Target, 2-iminobutanoate/2-iminopropanoate deaminase: MSSLIRSVISTAKVAGPIGPYSQAVLVDRTVYISGQIGLDPSSGQLVPGGVEKEAKQALKNIGEILKAAGCDFTNVVKTTVLLADINDFDTVNDVYKQYFKSNFPARAAYQVTALPKGGRIEIEAIAVRGPFTGPLL

Starting minibinder: MSEEERRARQLRENFRTAVRMAQRFVRNGALPVQPGYQAIVAAEDTIFIFDLRSDGTADVVGRNEYGEYRYPRVPVELR

The two are predicted to dock like this:
Amino acid sequence: MSSLIRSVISTAKVAGPIGPYSQAVLVDRTVYISGQIGLDPSSGQLVPGGVEKEAKQALKNIGEILKAAGCDFTNVVKTTVLLADINDFDTVNDVYKQYFKSNFPARAAYQVTALPKGGRIEIEAIAVRGPFTGPLL
Amino acid sequence: MSEEERRARQLRENFRTAVRMAQRFVRNGALPVQPGYQAIVAAEDTIFIFDLRSDGTADVVGRNEYGEYRYPRVPVELR
């Protein structure tokens, strides 16, 4: 039985925290990824083009954080999708499917009153580093 | 400049970036400077793992496709 290590995860390819939080925290094998909005890492501003473009950028940001944690989208077991407008759900699903292609994470999705910087979407994720053991026999 | 010299220059720049990020985490209270805590910082093609020590330093390992690089006792707590 080994002791637990708590790691702050950060990548320079994603905008740094603008408050008292980390891009992600790893404990044992579990990666807790802060909610990502569609911030362009170079400008620190929301990408133009509405919810579709913001969703793509948010998922790209999550992808960079996953990579820094030594994993990828197949390691994600839970997502939470926060929407400025629930009517954007189908558009978001079309983007989401480009990153989560099979063995889908558990998911909550719901509308909120407001998102940071007036964003249309925020996505947070929980990932578990592999490898995964198959079913017990 | 040779490819090896270019890679070495880039590695030094990536390391400096990662150290500044870790120092910010410590300064802002995001990262305790004690055993059992780490920072894992990606800078360009290199991942740096900072193993915190109680003396205000970290033992750092950088990894990329070209190798593994070690930096002992890197100051992360300034003052």

Every structure and outcome here is computed, with each change judged from a predicted interface rather than measured.

## Candidate 1

Q: Binder Phe25 rests against target Val8 and Ser10, and binder Gln38 hydrogen-bonds to target Ser7. What do Phe25 to His and Gln38 to Leu do to binding?

A: They leave predicted binding about unchanged, so the parent sequence stays. His25 hydrogen-bonds to Ser10, and binder Met21 gains contact with target Thr11. Leu38 loses the Ser7 bond but keeps its backbone bonds to target Arg6 and Val8. Gains and losses may cancel.

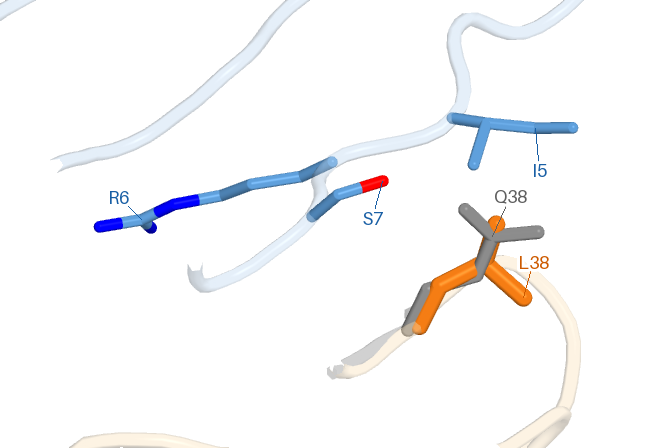
Gln38 to Leu beside target Ile5, Arg6 and Ser7, with the old side chain gray, the new one orange and target residues blue. Dashes in these pictures mark polar contacts in a single prediction; the description keeps to bonds found in a majority of the models.

## Candidate 2

Q: Binder loop residues Leu31 and Glu44 graze target Val8 and Lys13, respectively. What outcome follows Leu31 to Lys and Glu44 to Asp?

A: Greatly impaired predicted binding, with no reliable placement of the binder. Such light contacts do not explain the loss.

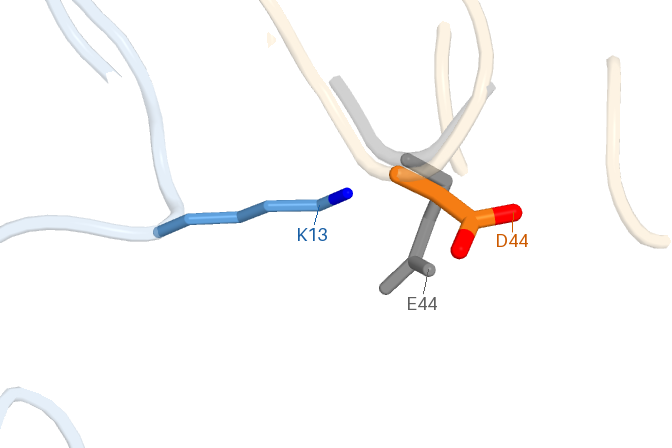
Glu44 to Asp near target Lys13.

## Candidate 3

Q: On the binder's first strand, Gln38 touches target Ile5 and Ser7, while Ala42 nestles against target Thr11 and Ala68. Would Gln38 to Leu and Ala42 to Thr tighten or loosen the grip?

A: Loosen it sharply, the prediction says, leaving the pose uncertain. Leu38 is tolerated in candidate 1, so suspicion falls on Thr42, whose branched side chain may crowd the site.

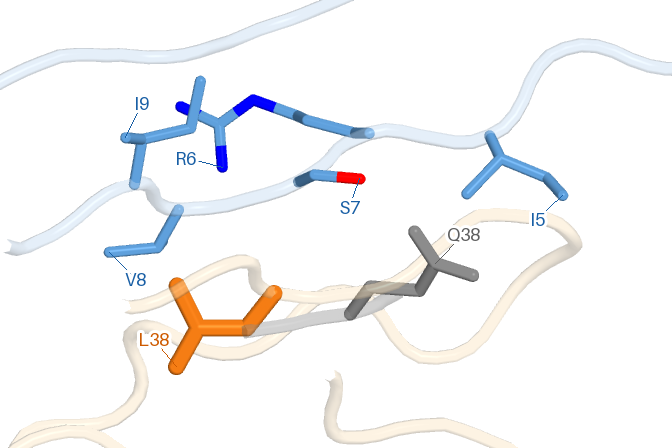
Gln38 to Leu, overlaid on the parent's pose, along target Ile5 through Ile9.

## Candidate 4

Q: Binder Leu31 and Ala39 brush target Val8, and Ile47, on the binder's second strand, brushes target Ala68. What do Leu31 to Ile, Ala39 to Leu and Ile47 to Lys do?

A: They severely impair predicted binding, and no dependable complex emerges. Added bulk at 39 or charge at 47 might disturb the binder's own packing.

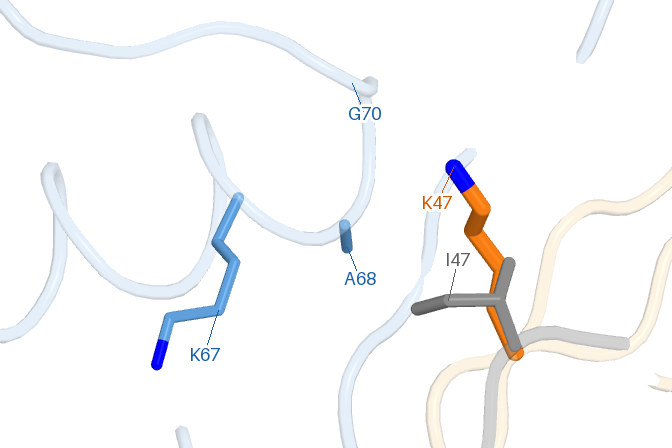
Ile47 to Lys near target Lys67 and Ala68.

## Candidate 5

Q: Binder Gln38 bonds to target Ser7, and binder Ala42 contacts target Thr11 and Ala68. How does binding fare with Gln38 to Lys and Ala42 to Asp?

A: It is predicted to weaken. Asp42 gains a hydrogen bond to Thr11 and a salt bridge to target Lys13, but loses Ala68 and approaches the like-charged target Glu64. Lys38 drops the Ser7 bond, and binder Met21 leaves target Ala12. The losses apparently outweigh the new polar contacts.

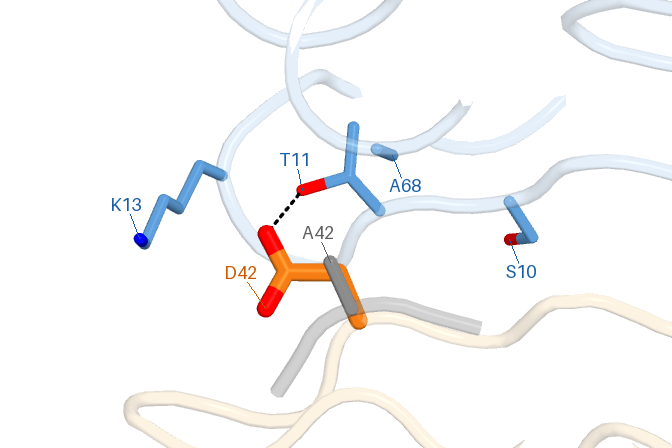
Ala42 to Asp among target Ser10, Thr11, Lys13 and Ala68.

## Candidate 6

Q: Binder Gly36, in a loop, and Gln38 both form backbone hydrogen bonds with target Arg6. Would Gly36 to Asp and Gln38 to Tyr strengthen or weaken the hold?

A: Weaken it greatly, by prediction, with no trustworthy pose. The acid or the bulky ring may upset this end of the strand pairing.

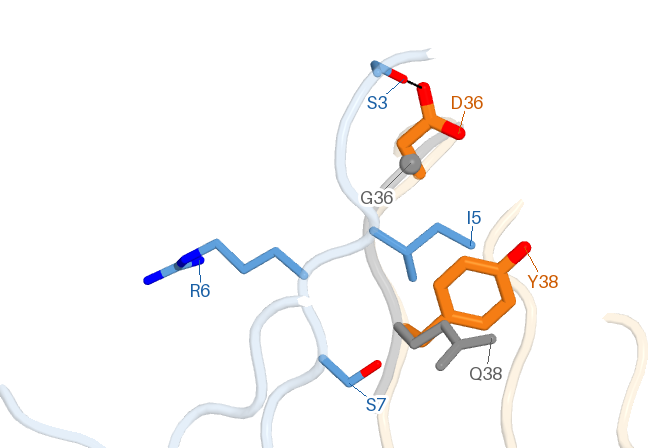
Gln38 to Tyr and Gly36 to Asp near target Ser3, Ile5, Arg6 and Ser7.

## Candidate 7

Q: Binder Gln38, Ile40 and Ala42 line up along the target's strand, with Ile40 against target Ser7 and Ile9. What do Gln38 to Glu, Ile40 to Tyr and Ala42 to Leu do?

A: They heavily impair predicted binding, leaving the arrangement unresolved. Larger side chains at 40 and 42 could push the paired backbones apart.

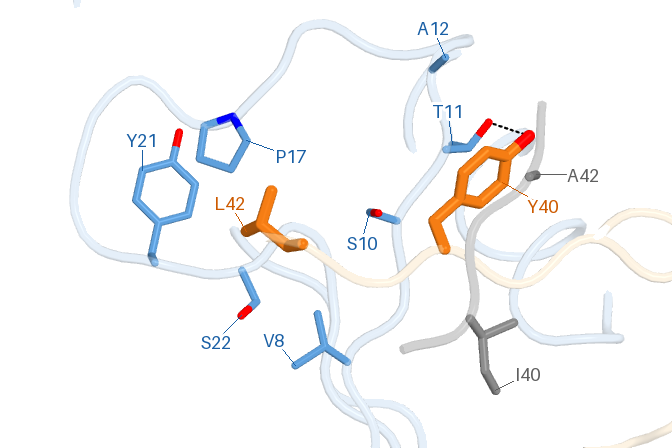
Ile40 to Tyr and Ala42 to Leu near target Val8, Ser10, Thr11 and Ala12.

## Candidate 8

Q: Binder Tyr37 lies against target Arg6, while binder Gln38 and Ala39 meet target Ser7 and Val8. What results from Tyr37 to Val, Gln38 to Lys and Ala39 to His?

A: Much poorer predicted binding, without a credible pose. Lys38 still allows docking in candidate 5, so losing the ring at 37 or enlarging 39 probably adds to the damage.

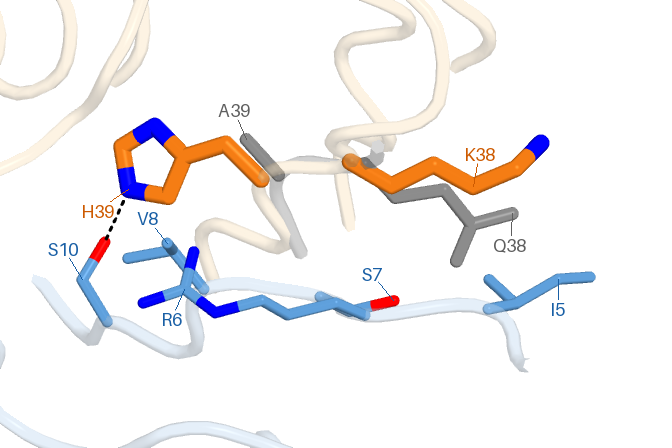
Gln38 to Lys and Ala39 to His near target Ile5, Arg6, Ser7 and Val8.

## Candidate 9

Q: Binder Gly36, Gln38 and Ile40 pair with the backbone of target Arg6, Val8 and Ser10. Would Gly36 to Glu, Gln38 to Trp and Ile40 to His tighten or loosen that grip?

A: Loosen it drastically in the prediction, which finds no convincing placement. Two rings may fit poorly along the paired strands, though the acid could also contribute.

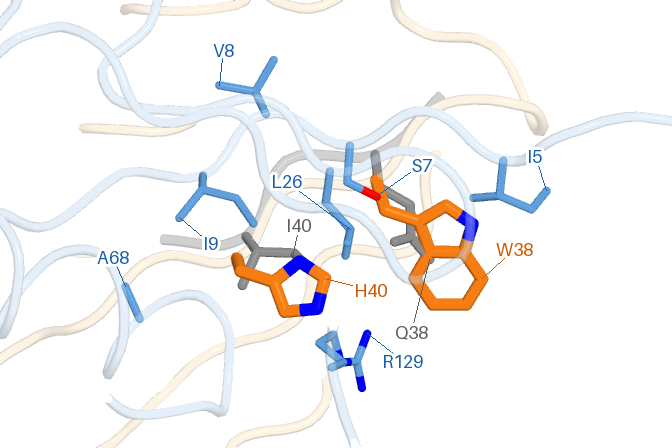
Ile40 to His and Gln38 to Trp near target Ile5, Ser7, Ile9 and Leu26.

## Candidate 10

Q: Binder Gly36 bonds to the backbone of target Arg6, and binder Ile47 skims target Ala68. What do Gly36 to Lys and Ile47 to Val do?

A: They leave predicted binding much the same, and the parent sequence stays. Lys36 keeps the backbone bond and adds a hydrogen bond to target Ser3, while Val47 still skims Ala68. Glycine is evidently not essential here.

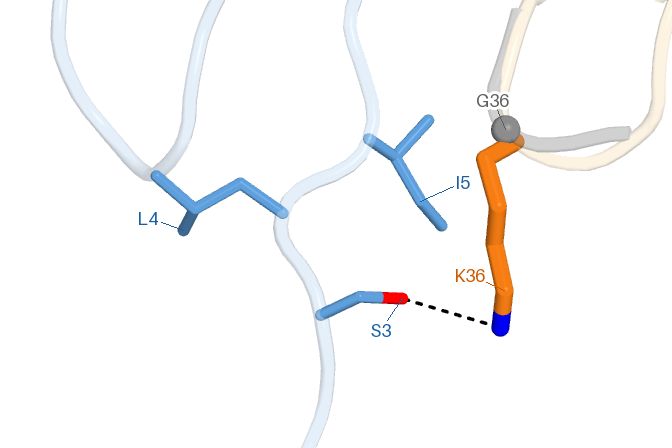
Gly36 to Lys beside target Ser3, Leu4 and Ile5.

## Candidate 11

Q: Binder Ile40 sits against target Ser7 and Ile9, while binder Ala39 and Ala43 graze target Val8 and Ala12. What follows Ala39 to Asp, Ile40 to Gln and Ala43 to Asp?

A: Far weaker predicted binding, with no clear docking. Polar groups are costly to shield from water, which may make them unsuitable along this stretch.

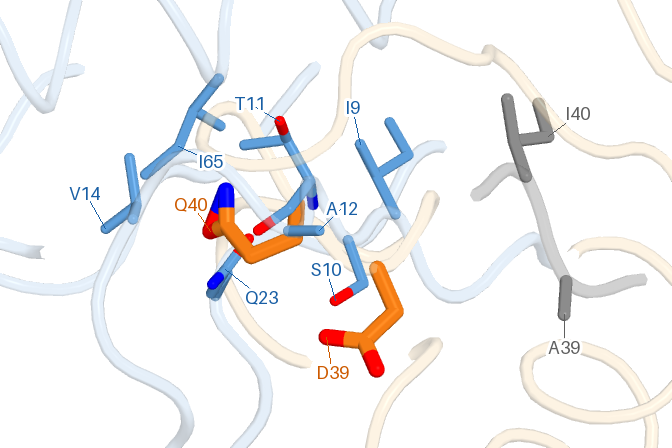
Ile40 to Gln and Ala39 to Asp, overlaid on the parent's pose, near target Ile9, Ser10 and Thr11.

## Candidate 12

Q: Binder loop residue Gln34 has no lasting target contact, and binder Ala43 just reaches target Ala12. Would Gln34 to Arg and Ala43 to Val tighten or loosen the grip?

A: Tighten it, by prediction, and this becomes the parent sequence. Neither residue gains a contact, and binder Met21 loses target Ser10, so contacts do not explain the improvement. Valine's preference for strands might help.

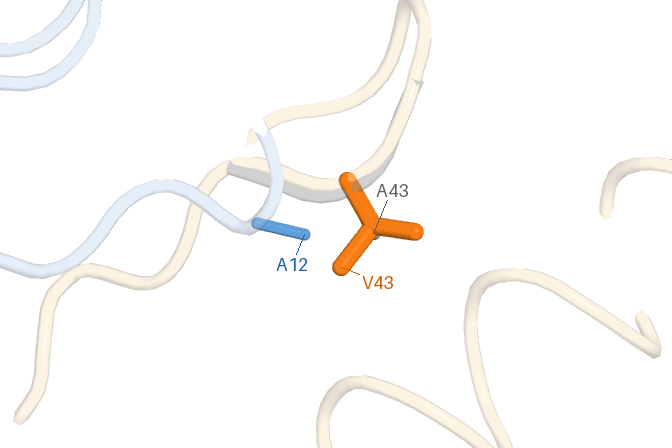
Ala43 to Val beside target Ala12.

## Candidate 13

Q: Binder Phe25 covers target Val8 and Ser10, Gly36 pairs with target Arg6, and Ala39 brushes Val8. What do Phe25 to Val, Gly36 to Asp and Ala39 to Trp do?

A: They badly impair predicted binding, leaving no reliable pose. Tryptophan may overfill position 39, but Asp36 also appears in an earlier large loss.

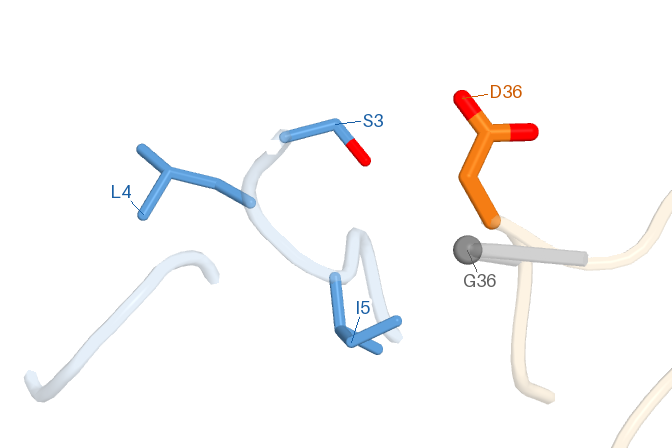
Gly36 to Asp near target Ser3, Leu4 and Ile5.

## Candidate 14

Q: Binder Phe25 contacts target Val8 and Ser10, Tyr37 target Arg6, and Ala42 target Thr11 and Ala68. How does binding fare with Phe25 to Ile, Tyr37 to Asn and Ala42 to Ser?

A: It is predicted to decline. Ser42 keeps alanine's contacts and binder Met21 regains Ser10, but Ile25 loses Ser10 and Asn37 hardly reaches Arg6. Thinner packing at 25 and 37 is a plausible cause.

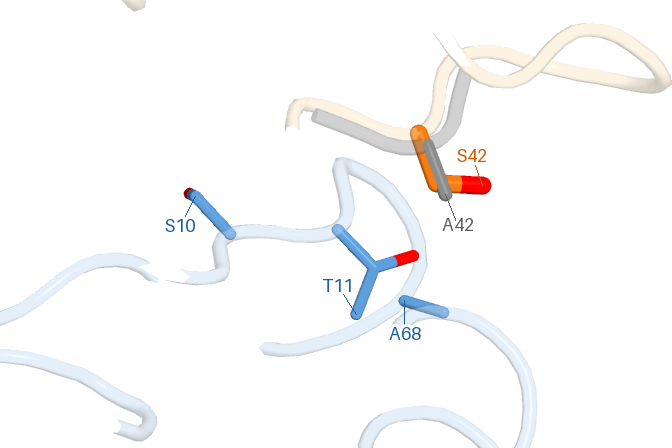
Ala42 to Ser among target Ser10, Thr11 and Ala68.

## Candidate 15

Q: Binder Met21 reaches from its helix to target Ala12, while binder Tyr37 and Ala39 meet target Arg6 and Val8. Would Met21 to Ile, Tyr37 to Glu and Ala39 to His strengthen or weaken the hold?

A: Weaken it greatly, in a prediction too uncertain to show contacts. Any attraction between Glu37 and Arg6 seemingly cannot offset the lost ring and the other replacements.

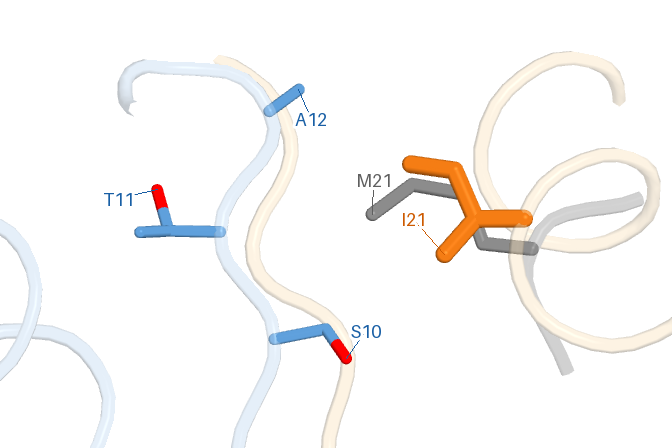
Met21 to Ile near target Ser10, Thr11 and Ala12.

## Candidate 16

Q: Binder Ile40 forms backbone bonds with target Val8 and Ser10, and binder Ala42 with target Ser10 and Ala12. What do Ile40 to Leu and Ala42 to Pro do?

A: They sharply impair predicted binding, and the pose becomes doubtful. Proline lacks the backbone NH needed for strand pairing, a likely cause, though Leu40 is not tested alone.

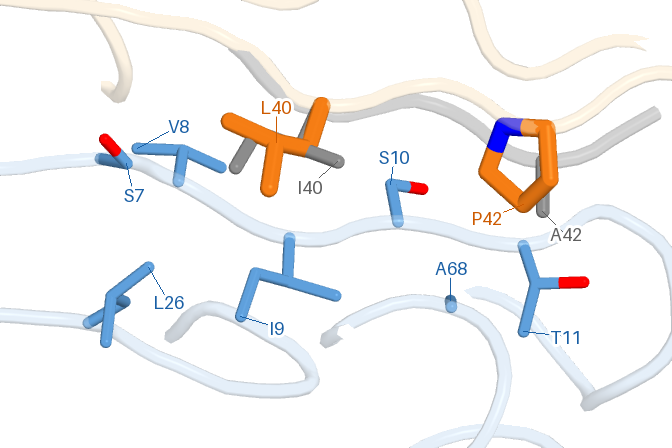
Ile40 to Leu and Ala42 to Pro along target Ser7 through Thr11.

## Candidate 17

Q: Binder Leu31 now rests on target Val8, Val41 grazes target Ser10, and Ile47 grazes target Lys67 and Ala68. What results from Leu31 to Met, Val41 to Arg and Ile47 to Thr?

A: Much weaker predicted binding, without a dependable complex. Putting polar residues in place of two hydrophobic ones may unsettle the binder's sheet.

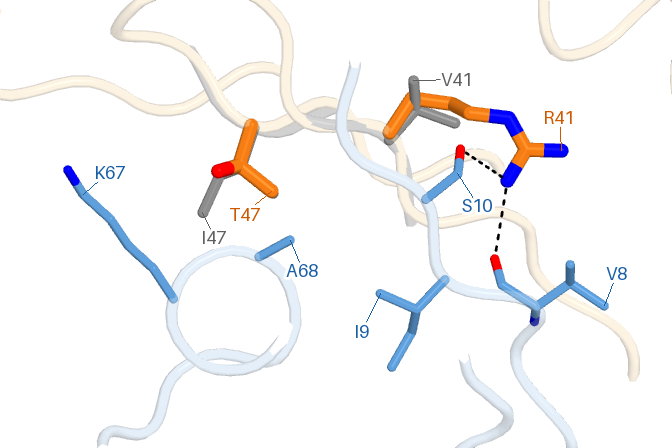
Val41 to Arg and Ile47 to Thr near target Ser10, Lys67 and Ala68.

## Candidate 18

Q: Binder Phe25 leans on target Val8 and Ser10, while binder Gln23 and Ile49 make no lasting target contact. Would Gln23 to Arg, Phe25 to Gln and Ile49 to Thr tighten or loosen the grip?

A: Tighten it, the prediction says, and all three are kept. Gln25 still touches Val8 and hydrogen-bonds to Ser10, while Arg23 and Thr49 stay clear. The bond may help, but His25 makes one too in a candidate with no net gain, so credit remains uncertain.

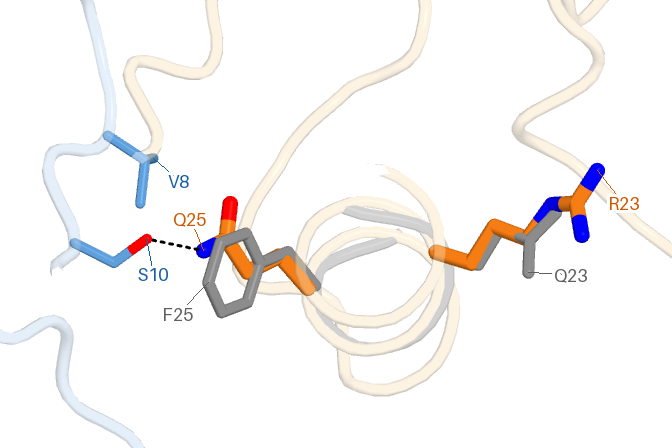
Phe25 to Gln and Gln23 to Arg, with target Val8 and Ser10.

## What the target wants

Candidate 18, which also carries Arg34 and Val43, is the best overall, with a confidently modelled interface and far better predicted binding than the start: MSEEERRARQLRENFRTAVRMARRQVRNGALPVRPGYQAIVAVEDTIFTFDLRSDGTADVVGRNEYGEYRYPRVPVELR

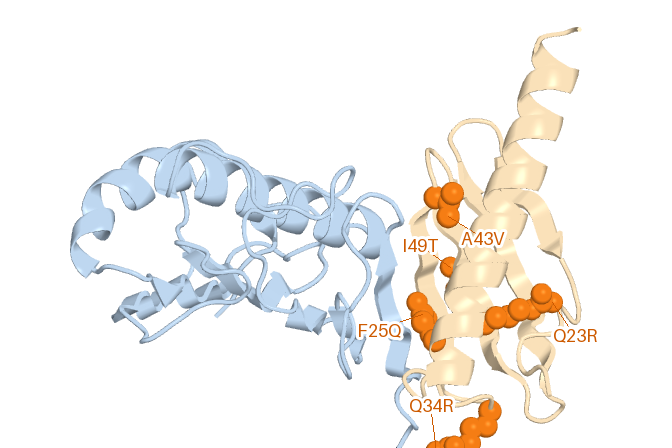
The final complex, target pale blue and binder pale orange, with side chains that differ from the start as orange spheres.

The predictions favor a binder strand whose positions 36, 38, 40 and 42 pair with the target backbone from Arg6 to Ala12. The favored binder side chains are aromatic Tyr37 against target Arg6, Gln38 bonding to target Ser7, hydrophobic Ile40 against target Ile9, and small Ala42 against target Thr11 and Ala68. Binder Met21 and Leu31 add nonpolar contact with target Ala12 and Val8, and position 25 suits a side chain that touches Val8 while hydrogen-bonding to target Ser10.

They disfavor acids at binder position 36, rings at 38, anything larger than alanine at 39 or 42 (especially proline at 42), replacing Tyr37 or Ile40, and polar residues at 41 or 47. Because replacements always come in groups, each of these preferences remains an inference.